The target was the bacterial RNA-binding protein Hfq: MGKAINLQDMFLNQVRKEGIGVTIYLMNSVQLRGLVRGFDAFTVLLDTPGKPTQLVYKHAVASIVPSRPIGGGRGHDEHPEEHQTEE

The starting binder was a nanobody of 117 residues: QVQLVESGGGLVQAGDSLRLSCAASGRTSSINVMGWFRQAPGKERERVASIFESGGKTDYADSVKGRFTISRDNAKRTLYLQMNTLKPEDTAVYYCAALVGFSREYWGQGTQVTVSS

Folding the sequences together gives this model.
């Protein structure tokens, strides 16, 4: 059983694997925040602390913004810019 | 919108190296991930390599690990694929692709790579 590999699934899989929280911006401007629990060809499962798991249709998503850089580094690296630029 | 243009393909012999380039133009600041894909005649398109915009995390298909390297030059808005130790089975049209936001995928027209034995 082969599945087409696409950039959306690659992005979703990486944030799921790294445990990176996301903000999902829906086409209607609603924002959902949580962890990607899983996904299939049409849907994303989003797990938000204190709430039931939400099923979100991919076609309803405008963008997904990770809470920190994928692959590490930018948000907490030894580089001074992240620590020092809080002001 | 984003436009992607591949270059650097050609005919080479097995064992040779080749570097593909993908020039990106337009609203490139919202790109989340870029990648190289390939499709041989009569076969399904497959992922070759990918790189995430933030952090620079890379990933490769097993068939190219250790031989291919994806990289990006942000100043030139260019994605590269360095292909070493090429094999006849690497023969395909290679496509550059980018994901903008989450819902918009952009693809180049492709560049042919042919590896003769």
């Amino acid at each position: 059983m082969g599945k087409a590999i696409n950039l959306q699934d690659m992005f979703l899989n990486q944030v799921r694997k790294e445990g990176i929280g996301v903000t999902i911006y829906l086409m209607n401007s609603v924002q959902l925040r949580g962890l990607v629990r899983g996904f299939d060809a049409f849907t994303v499962l989003l797990d938000t602390p204190g709430k039931p798991t939400q099923l979100v249709y991919k076609h309803a998503v405008a963008s997904i913004v990770p809470s920190r850089p994928i692959g590490g580094g930018r948000g907490h690296d030894e580089h001074p810019e992240e620590h020092q630029t809080e002001e | 919108q984003v436009q992607l243009v591949e270059s650097g393909g050609g005919l080479v012999q097995a064992g040779d190296s080749l570097r593909l380039s993908c020039a990106a133009s337009g609203r490139t600041s919202s790109i989340n991930v870029m990648g190289w894909f390939r499709q041989a005649p009569g076969k399904e398109r497959e992922r070759v390599a990918s790189i995430f915009e933030s952090g620079g995390k890379t990933d490769y298909a097993d068939s190219v690990k250790g031989r291919f390297t994806i990289s990006r030059d942000n100043a030139k808005r260019t994605l590269y694929l360095q292909m070493n130790t090429l094999k006849p089975e690497d023969t395909a049209v290679y496509y550059c692709a980018a994901l903008v936001g989450f819902s918009r995928e952009y693809w180049g027209q492709g560049t042919q790579v042919t590896v003769s034995s």

The site took in Hfq's N-terminal helix around Leu7 and Phe11, the stretch from Lys58 to Ile64, and the loop around Ile70. Every structure and binding effect described here was computed, and none was measured. Numbering runs sequentially along each chain rather than following an antibody scheme. Each variant was built on the best design so far, called the baseline, and compared with it.

The first variant put arginine in place of the binder's Leu99, a CDR3 residue resting on Hfq's Leu7 and Gln8. This was predicted to make the binder far less sticky toward the target. No reliable bound structure emerged, perhaps because a long, charged side chain suited the greasy surface of Leu7 poorly.

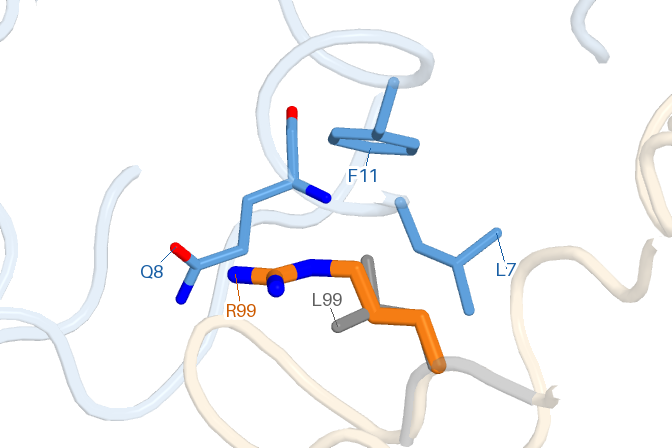
Arginine in place of Leu99, overlaid on the earlier pose near Hfq's Leu7, Gln8 and Phe11, with the old side chain gray, the new one orange and target residues blue. Each close-up shows one of several predicted models, with close polar atoms joined by dashes; the description keeps to bonds found in a majority of the models.

Three CDR3 mutations came next: tryptophan in place of Ala97, valine in place of Phe102 and asparagine in place of Glu105. Ala97 had grazed Hfq's Leu7, Glu105 had hydrogen-bonded to that residue's backbone, and Phe102 had nestled among the target's Gln8, Leu12, Lys58, Val61, Ser63 and Ile64. The combination greatly destabilized the predicted complex, leaving no trustworthy pose. Valine may have been too short for that pocket, though any of the three could have been responsible.

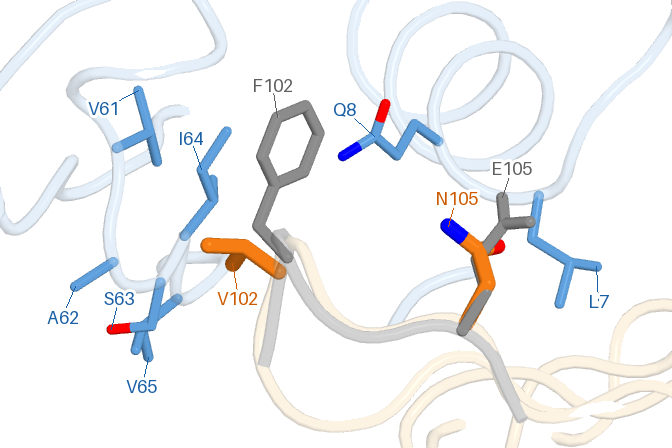
Valine at 102 and asparagine at 105, overlaid on the earlier pose near Hfq's Leu7, Gln8 and Val61 to Val65.

Another variant had phenylalanine in place of Gly55, valine in place of Ala98 and valine in place of Leu99. Gly55, in CDR2, had brushed Hfq's Ile70 loop, while the other two had bordered its Leu7. By prediction, this variant may well bind far less tightly than the baseline. It could not be placed with confidence, so no contacts were available to explain why.

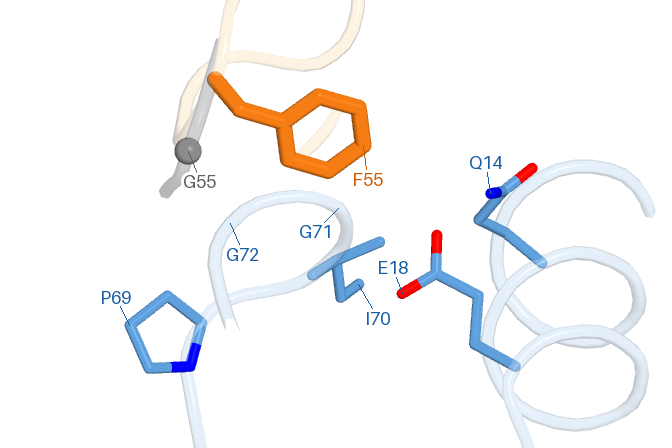
Phenylalanine in place of Gly55, near Hfq's Gln14, Glu18 and Pro69 to Gly72.

Methionine in place of Phe52 came with lysine in place of Gly55 and methionine in place of Leu99. The Phe52 ring, in CDR2, had lain against Hfq's Met10, Phe11, Gln14 and Ile70. Once these mutations were made, the predicted interaction was severely undermined. The binding mode was again uncertain, and flexible methionines may have been poor substitutes for two well-seated hydrophobic side chains.

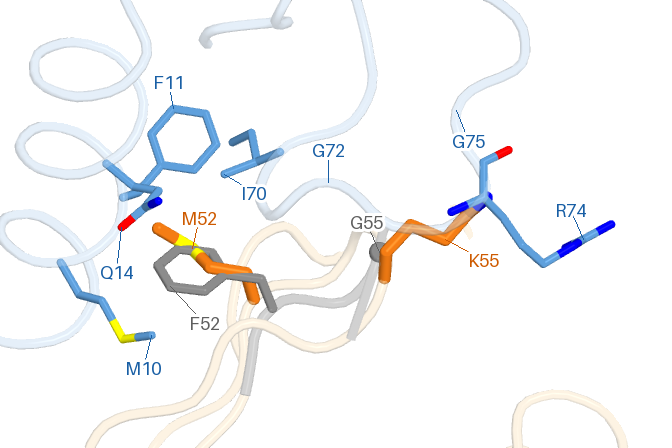
Methionine at 52 and lysine at 55, near Hfq's Met10, Phe11, Gln14 and Ile70.

Leucine in place of Phe102 exchanged the ring in the pocket by Hfq's Leu12 and Val61 for a smaller hydrophobic group. The binder was predicted to be stickier, and this became the baseline. Leucine kept the backbone hydrogen bond to Gln8 and all the pocket contacts except Ser63. The binder's Asn32 also gained a hydrogen bond to the target's Ile64 backbone, and its Val33 reached Phe11, suggesting that CDR1 had settled closer.

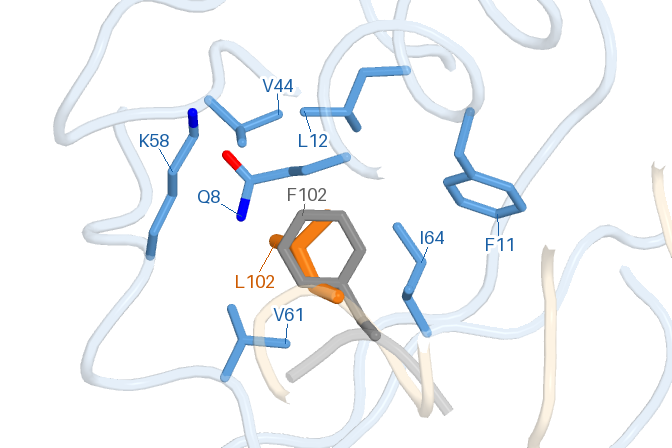
Leucine in place of Phe102, among Hfq's Gln8, Phe11, Leu12, Lys58, Val61 and Ile64.

The next variant combined leucine in place of Asn32, phenylalanine in place of Leu102 and threonine in place of Ser103. Asn32 had touched Hfq's Phe11 and Ile64, Leu102 had occupied the pocket, and Ser103 had hydrogen-bonded to Gln8. These mutations stabilized the modelled complex and were carried forward. Both side-chain hydrogen bonds disappeared, but Leu32 and Phe102 each met the target's Phe11, and the binder's Gly101 formed a backbone-to-backbone hydrogen bond with Ile64. Since phenylalanine alone had fared worse than leucine, hydrophobic packing at 32 was a plausible, unproven source of the gain.

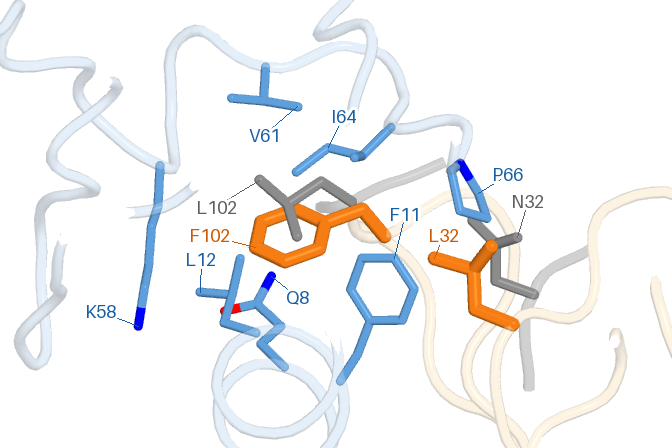
Phenylalanine at 102 and leucine at 32, near Hfq's Phe11, Leu12, Val61, Ile64 and Pro66.

Asparagine in place of Gly101 added a side chain where the binder's backbone had paired with Hfq's Ile64. Taken alone, the mutation gave a variant expected to bind less tightly than the baseline. Asn101 only skimmed the target's Ala62 to Ile64, and the pairing was lost, as was one between the binder's Ser54 and Ile70. Glycine probably allowed a closer approach to the strand.

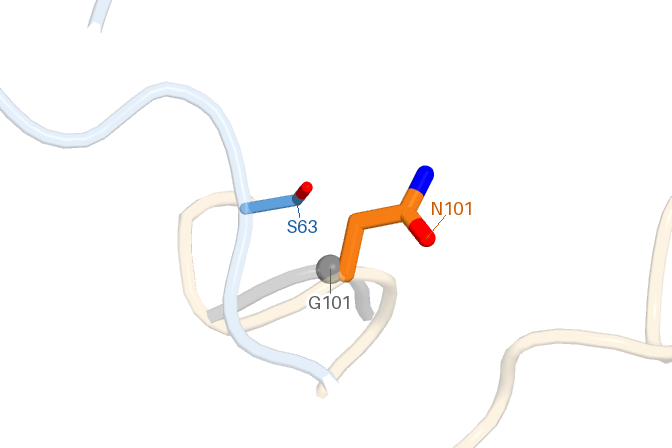
Asparagine in place of Gly101, beside Hfq's Ser63.

Aspartate in place of both Phe52 and Ser54 was tried with tryptophan in place of Phe102. The two CDR2 residues had held Hfq's Ile70, by packing and hydrogen bonds respectively, while Phe102 had filled the pocket. With these mutations, the computed interaction was badly undermined. The binder shifted, Asp52 touched only the target's Gly71, and Asp54 made no hydrogen bonds to Ile70. Trp102 kept the pocket contacts and added a hydrogen bond to the Lys58 backbone, so the acids beside a largely nonpolar patch were the likelier cause.

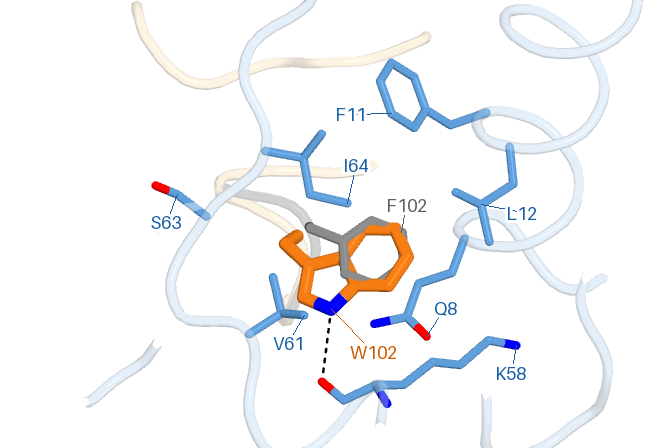
Tryptophan in place of Phe102, among Hfq's Gln8, Phe11, Leu12, Lys58, Val61 and Ile64.

Serine in place of Thr103 removed a methyl group from a residue only loosely touching Hfq's Gln8, Val61 and Ala62. The binder came out stickier in the prediction, and serine stayed in the baseline. The contacts were unchanged and offered no explanation.

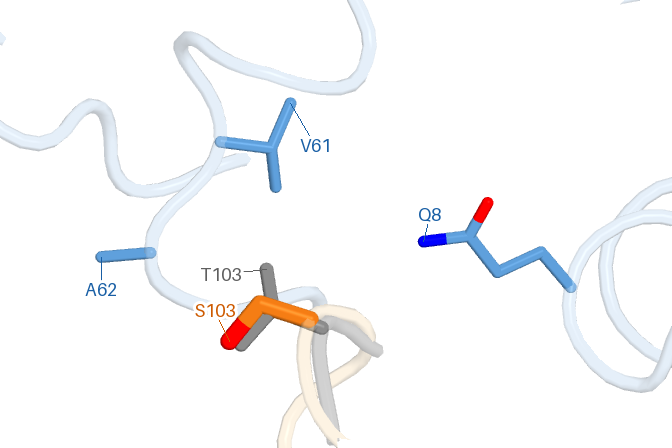
Serine in place of Thr103, near Hfq's Gln8, Val61 and Ala62.

Then came isoleucine in place of Leu32, leucine in place of Phe52 and arginine in place of Lys57. Leu32 had rested on Hfq's Phe11, Phe52 had bridged its helix and Ile70, and Lys57 had lain along Gln14, Ile70 and Gly71. The set strongly destabilized the predicted complex. Ile32 stayed on Phe11 and Arg57 formed a salt bridge with the target's Glu18, but the binder moved, Leu52 lost Met10 and Ile70, and the hydrogen bonds to Ile70 and Ile64 vanished. One new salt bridge apparently could not make up for those losses.

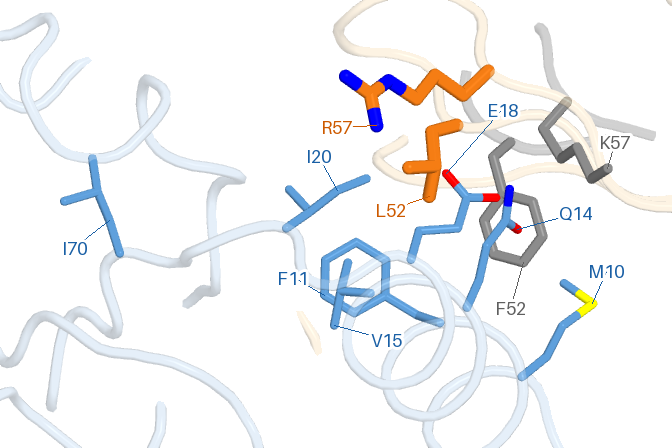
Leucine at 52 and arginine at 57, near Hfq's Met10, Phe11, Gln14, Glu18 and Ile70.

Phenylalanine in place of Ser50 accompanied threonine in place of Ser54 and methionine in place of Leu99. These positions had, respectively, grazed Hfq's Met10, hydrogen-bonded to Ile70 and covered Leu7 and Gln8. The variant was expected to bind much less tightly than the baseline. Phe50 pressed on Met10 and Met99 reached Phe11, while Thr54 lost the backbone pairing with Ile70. Such modest changes did not readily account for so large a drop.

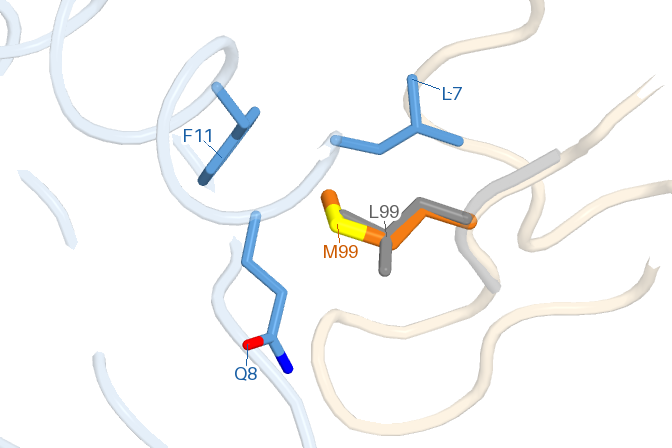
Methionine in place of Leu99, near Hfq's Leu7, Gln8 and Phe11.

A further variant had isoleucine in place of Leu32, leucine in place of Phe102 and tyrosine in place of Glu105. Leu32 had touched Hfq's Phe11, Phe102 had sat in the pocket, and Glu105 had by now only leaned on Leu7. Once these were made, the predicted interaction was strengthened, and all three entered the baseline. In a shifted pose, Tyr105 spread across the target's Ile5, Leu7 and Gln8, hydrogen-bonding to Gln8 and the Leu7 backbone. Ile32 reached Ile64 as well as Phe11, and Leu102 held the pocket. These gains seemingly outweighed the loss of Gly101's bond to Ile64, though the credit could not be divided.

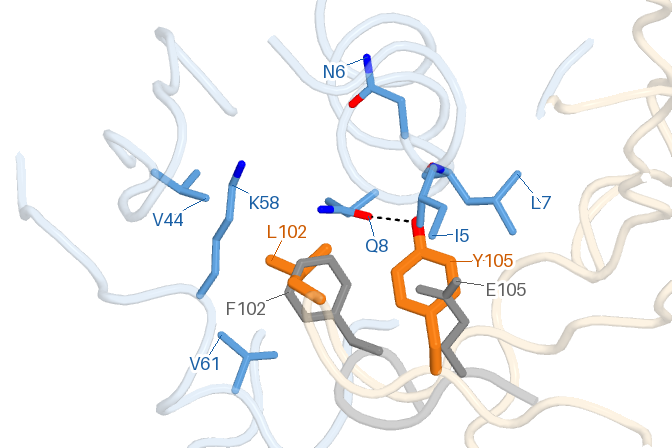
Leucine at 102 and tyrosine at 105, near Hfq's Ile5 to Gln8, Lys58 and Val61.

Phenylalanine in place of Tyr105 removed just the hydroxyl from the ring lying on Hfq's Ile5, Leu7 and Gln8. This left the binder less sticky in the model. Phe105 made neither hydrogen bond and touched only the target's Ala4 and Ile5, implying that the hydroxyl had anchored the ring at the start of the helix.

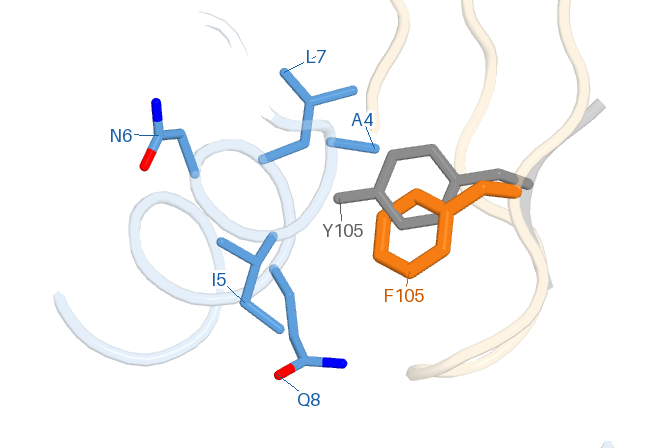
Phenylalanine in place of Tyr105, beside Hfq's Ala4 to Gln8.

Phenylalanine in place of Tyr105 was also combined with valine in place of Gly101 and leucine in place of Ser103. Gly101 had skirted Hfq's Val61 to Ile64, and Ser103 had met its Lys58. The computed complex was heavily destabilized, with no dependable pose. The drop exceeded that for Phe105 alone, so the added bulk at 101 or 103 probably contributed.

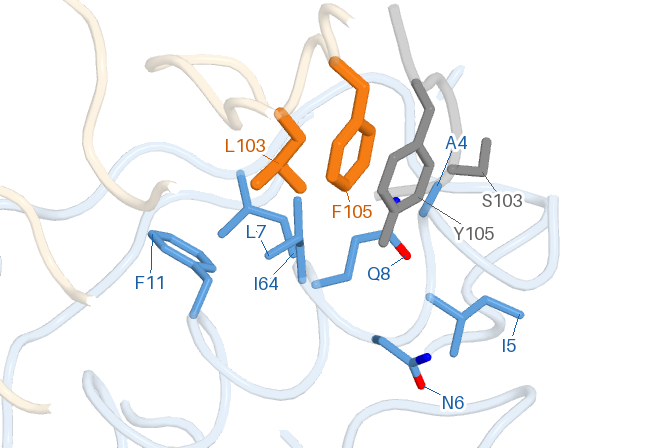
Phenylalanine at 105 and leucine at 103, near Hfq's Ala4 to Gln8, Phe11 and Ile64.

Threonine in place of Ile32 came with glutamine in place of Leu102 and glutamate in place of Ser103. The old residues had contacted Hfq's Phe11 and Ile64, the pocket, and Lys58, respectively. Judging by the prediction, this variant may well bind far less tightly than the baseline. No convincing arrangement was found, plausibly because polar groups had replaced two hydrophobic anchors.

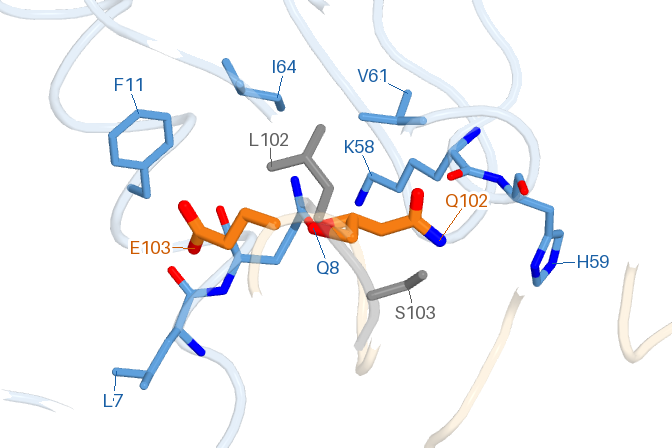
Glutamine at 102 and glutamate at 103, near Hfq's Gln8, Phe11, Lys58, Val61 and Ile64.

Alanine in place of Val33, glutamate in place of Leu99 and lysine in place of Tyr105 changed three residues that had all touched Hfq's Leu7. With them, the modelled interaction was sharply undermined. Ala33 lost the target's Phe11, and Lys105 made only a hydrogen bond to the Ile5 backbone. Glu99 gained a hydrogen bond to Gln8, but trading nonpolar cover for charges around Leu7 probably cost more.

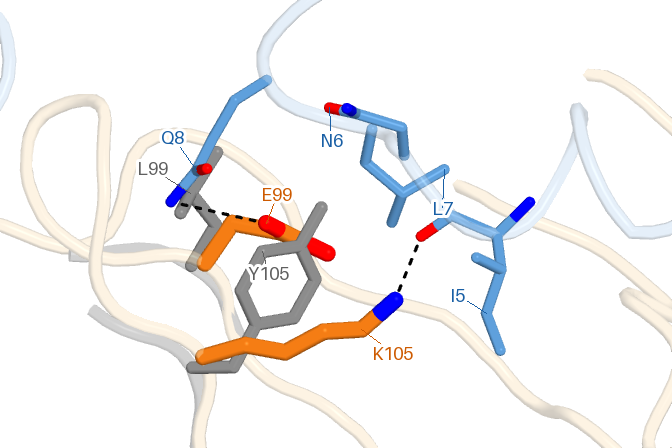
Lysine at 105 and glutamate at 99, beside Hfq's Ile5 to Gln8.

Alanine in place of Ser30 altered a CDR1 residue at the fringe of Hfq's Ala62 and Ser63. The binder was predicted to be about as sticky as before, and the baseline kept serine. Alanine made the same glancing contacts, suggesting that the hydroxyl had mattered little.

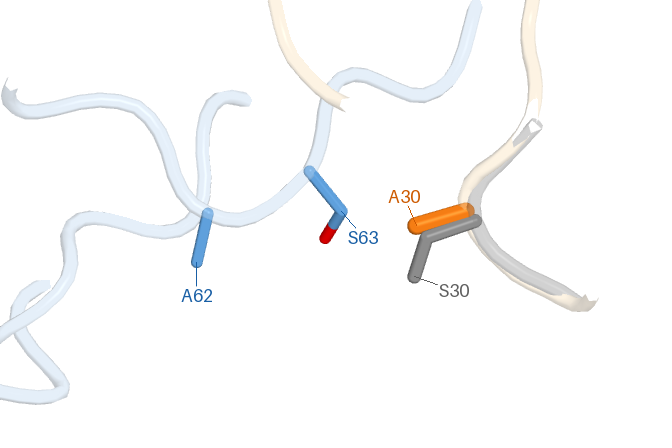
Alanine in place of Ser30, near Hfq's Ala62 and Ser63.

The best design overall carried isoleucine in place of Asn32, leucine in place of Phe102 and tyrosine in place of Glu105. It was predicted to bind far better than the starting nanobody, with a confidently modelled interface.

Its sequence was: QVQLVESGGGLVQAGDSLRLSCAASGRTSSIIVMGWFRQAPGKERERVASIFESGGKTDYADSVKGRFTISRDNAKRTLYLQMNTLKPEDTAVYYCAALVGLSRYYWGQGTQVTVSS

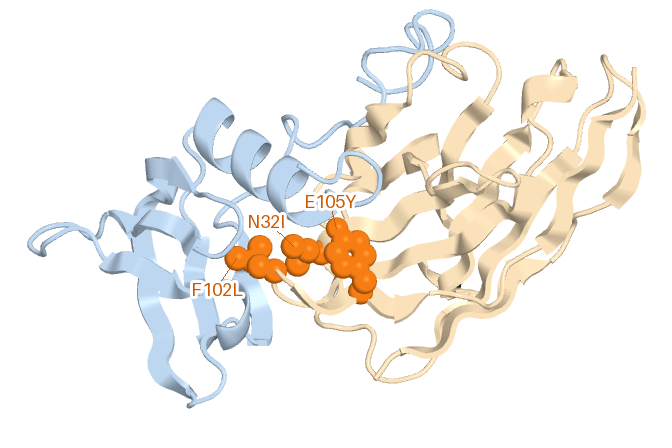
The final complex, with Hfq pale blue, the binder pale orange and the side chains that differ from the start as orange spheres.

For this target, the predictions favored hydrophobic cover over Leu7, Met10 and Phe11, supplied by the binder's Ile32, Val33, Phe37, Phe52 and Leu99. They favored a sizeable nonpolar residue at 102 for the pocket by Hfq's Leu12, Val61 and Ile64, with leucine preferred in the one direct comparison. Position 105 did best with tyrosine, which offered both a ring and a hydroxyl to the target's Leu7 and Gln8. Small residues suited 101 and 103, and the binder's Phe52 and Ser54 together held Hfq's Ile70. The predictions argued against a charge at 99, a side chain at 101 and loss of the hydroxyl at 105. Replacing Phe52 or making 32 and 102 polar also looked unwise, although that evidence came from combined mutations.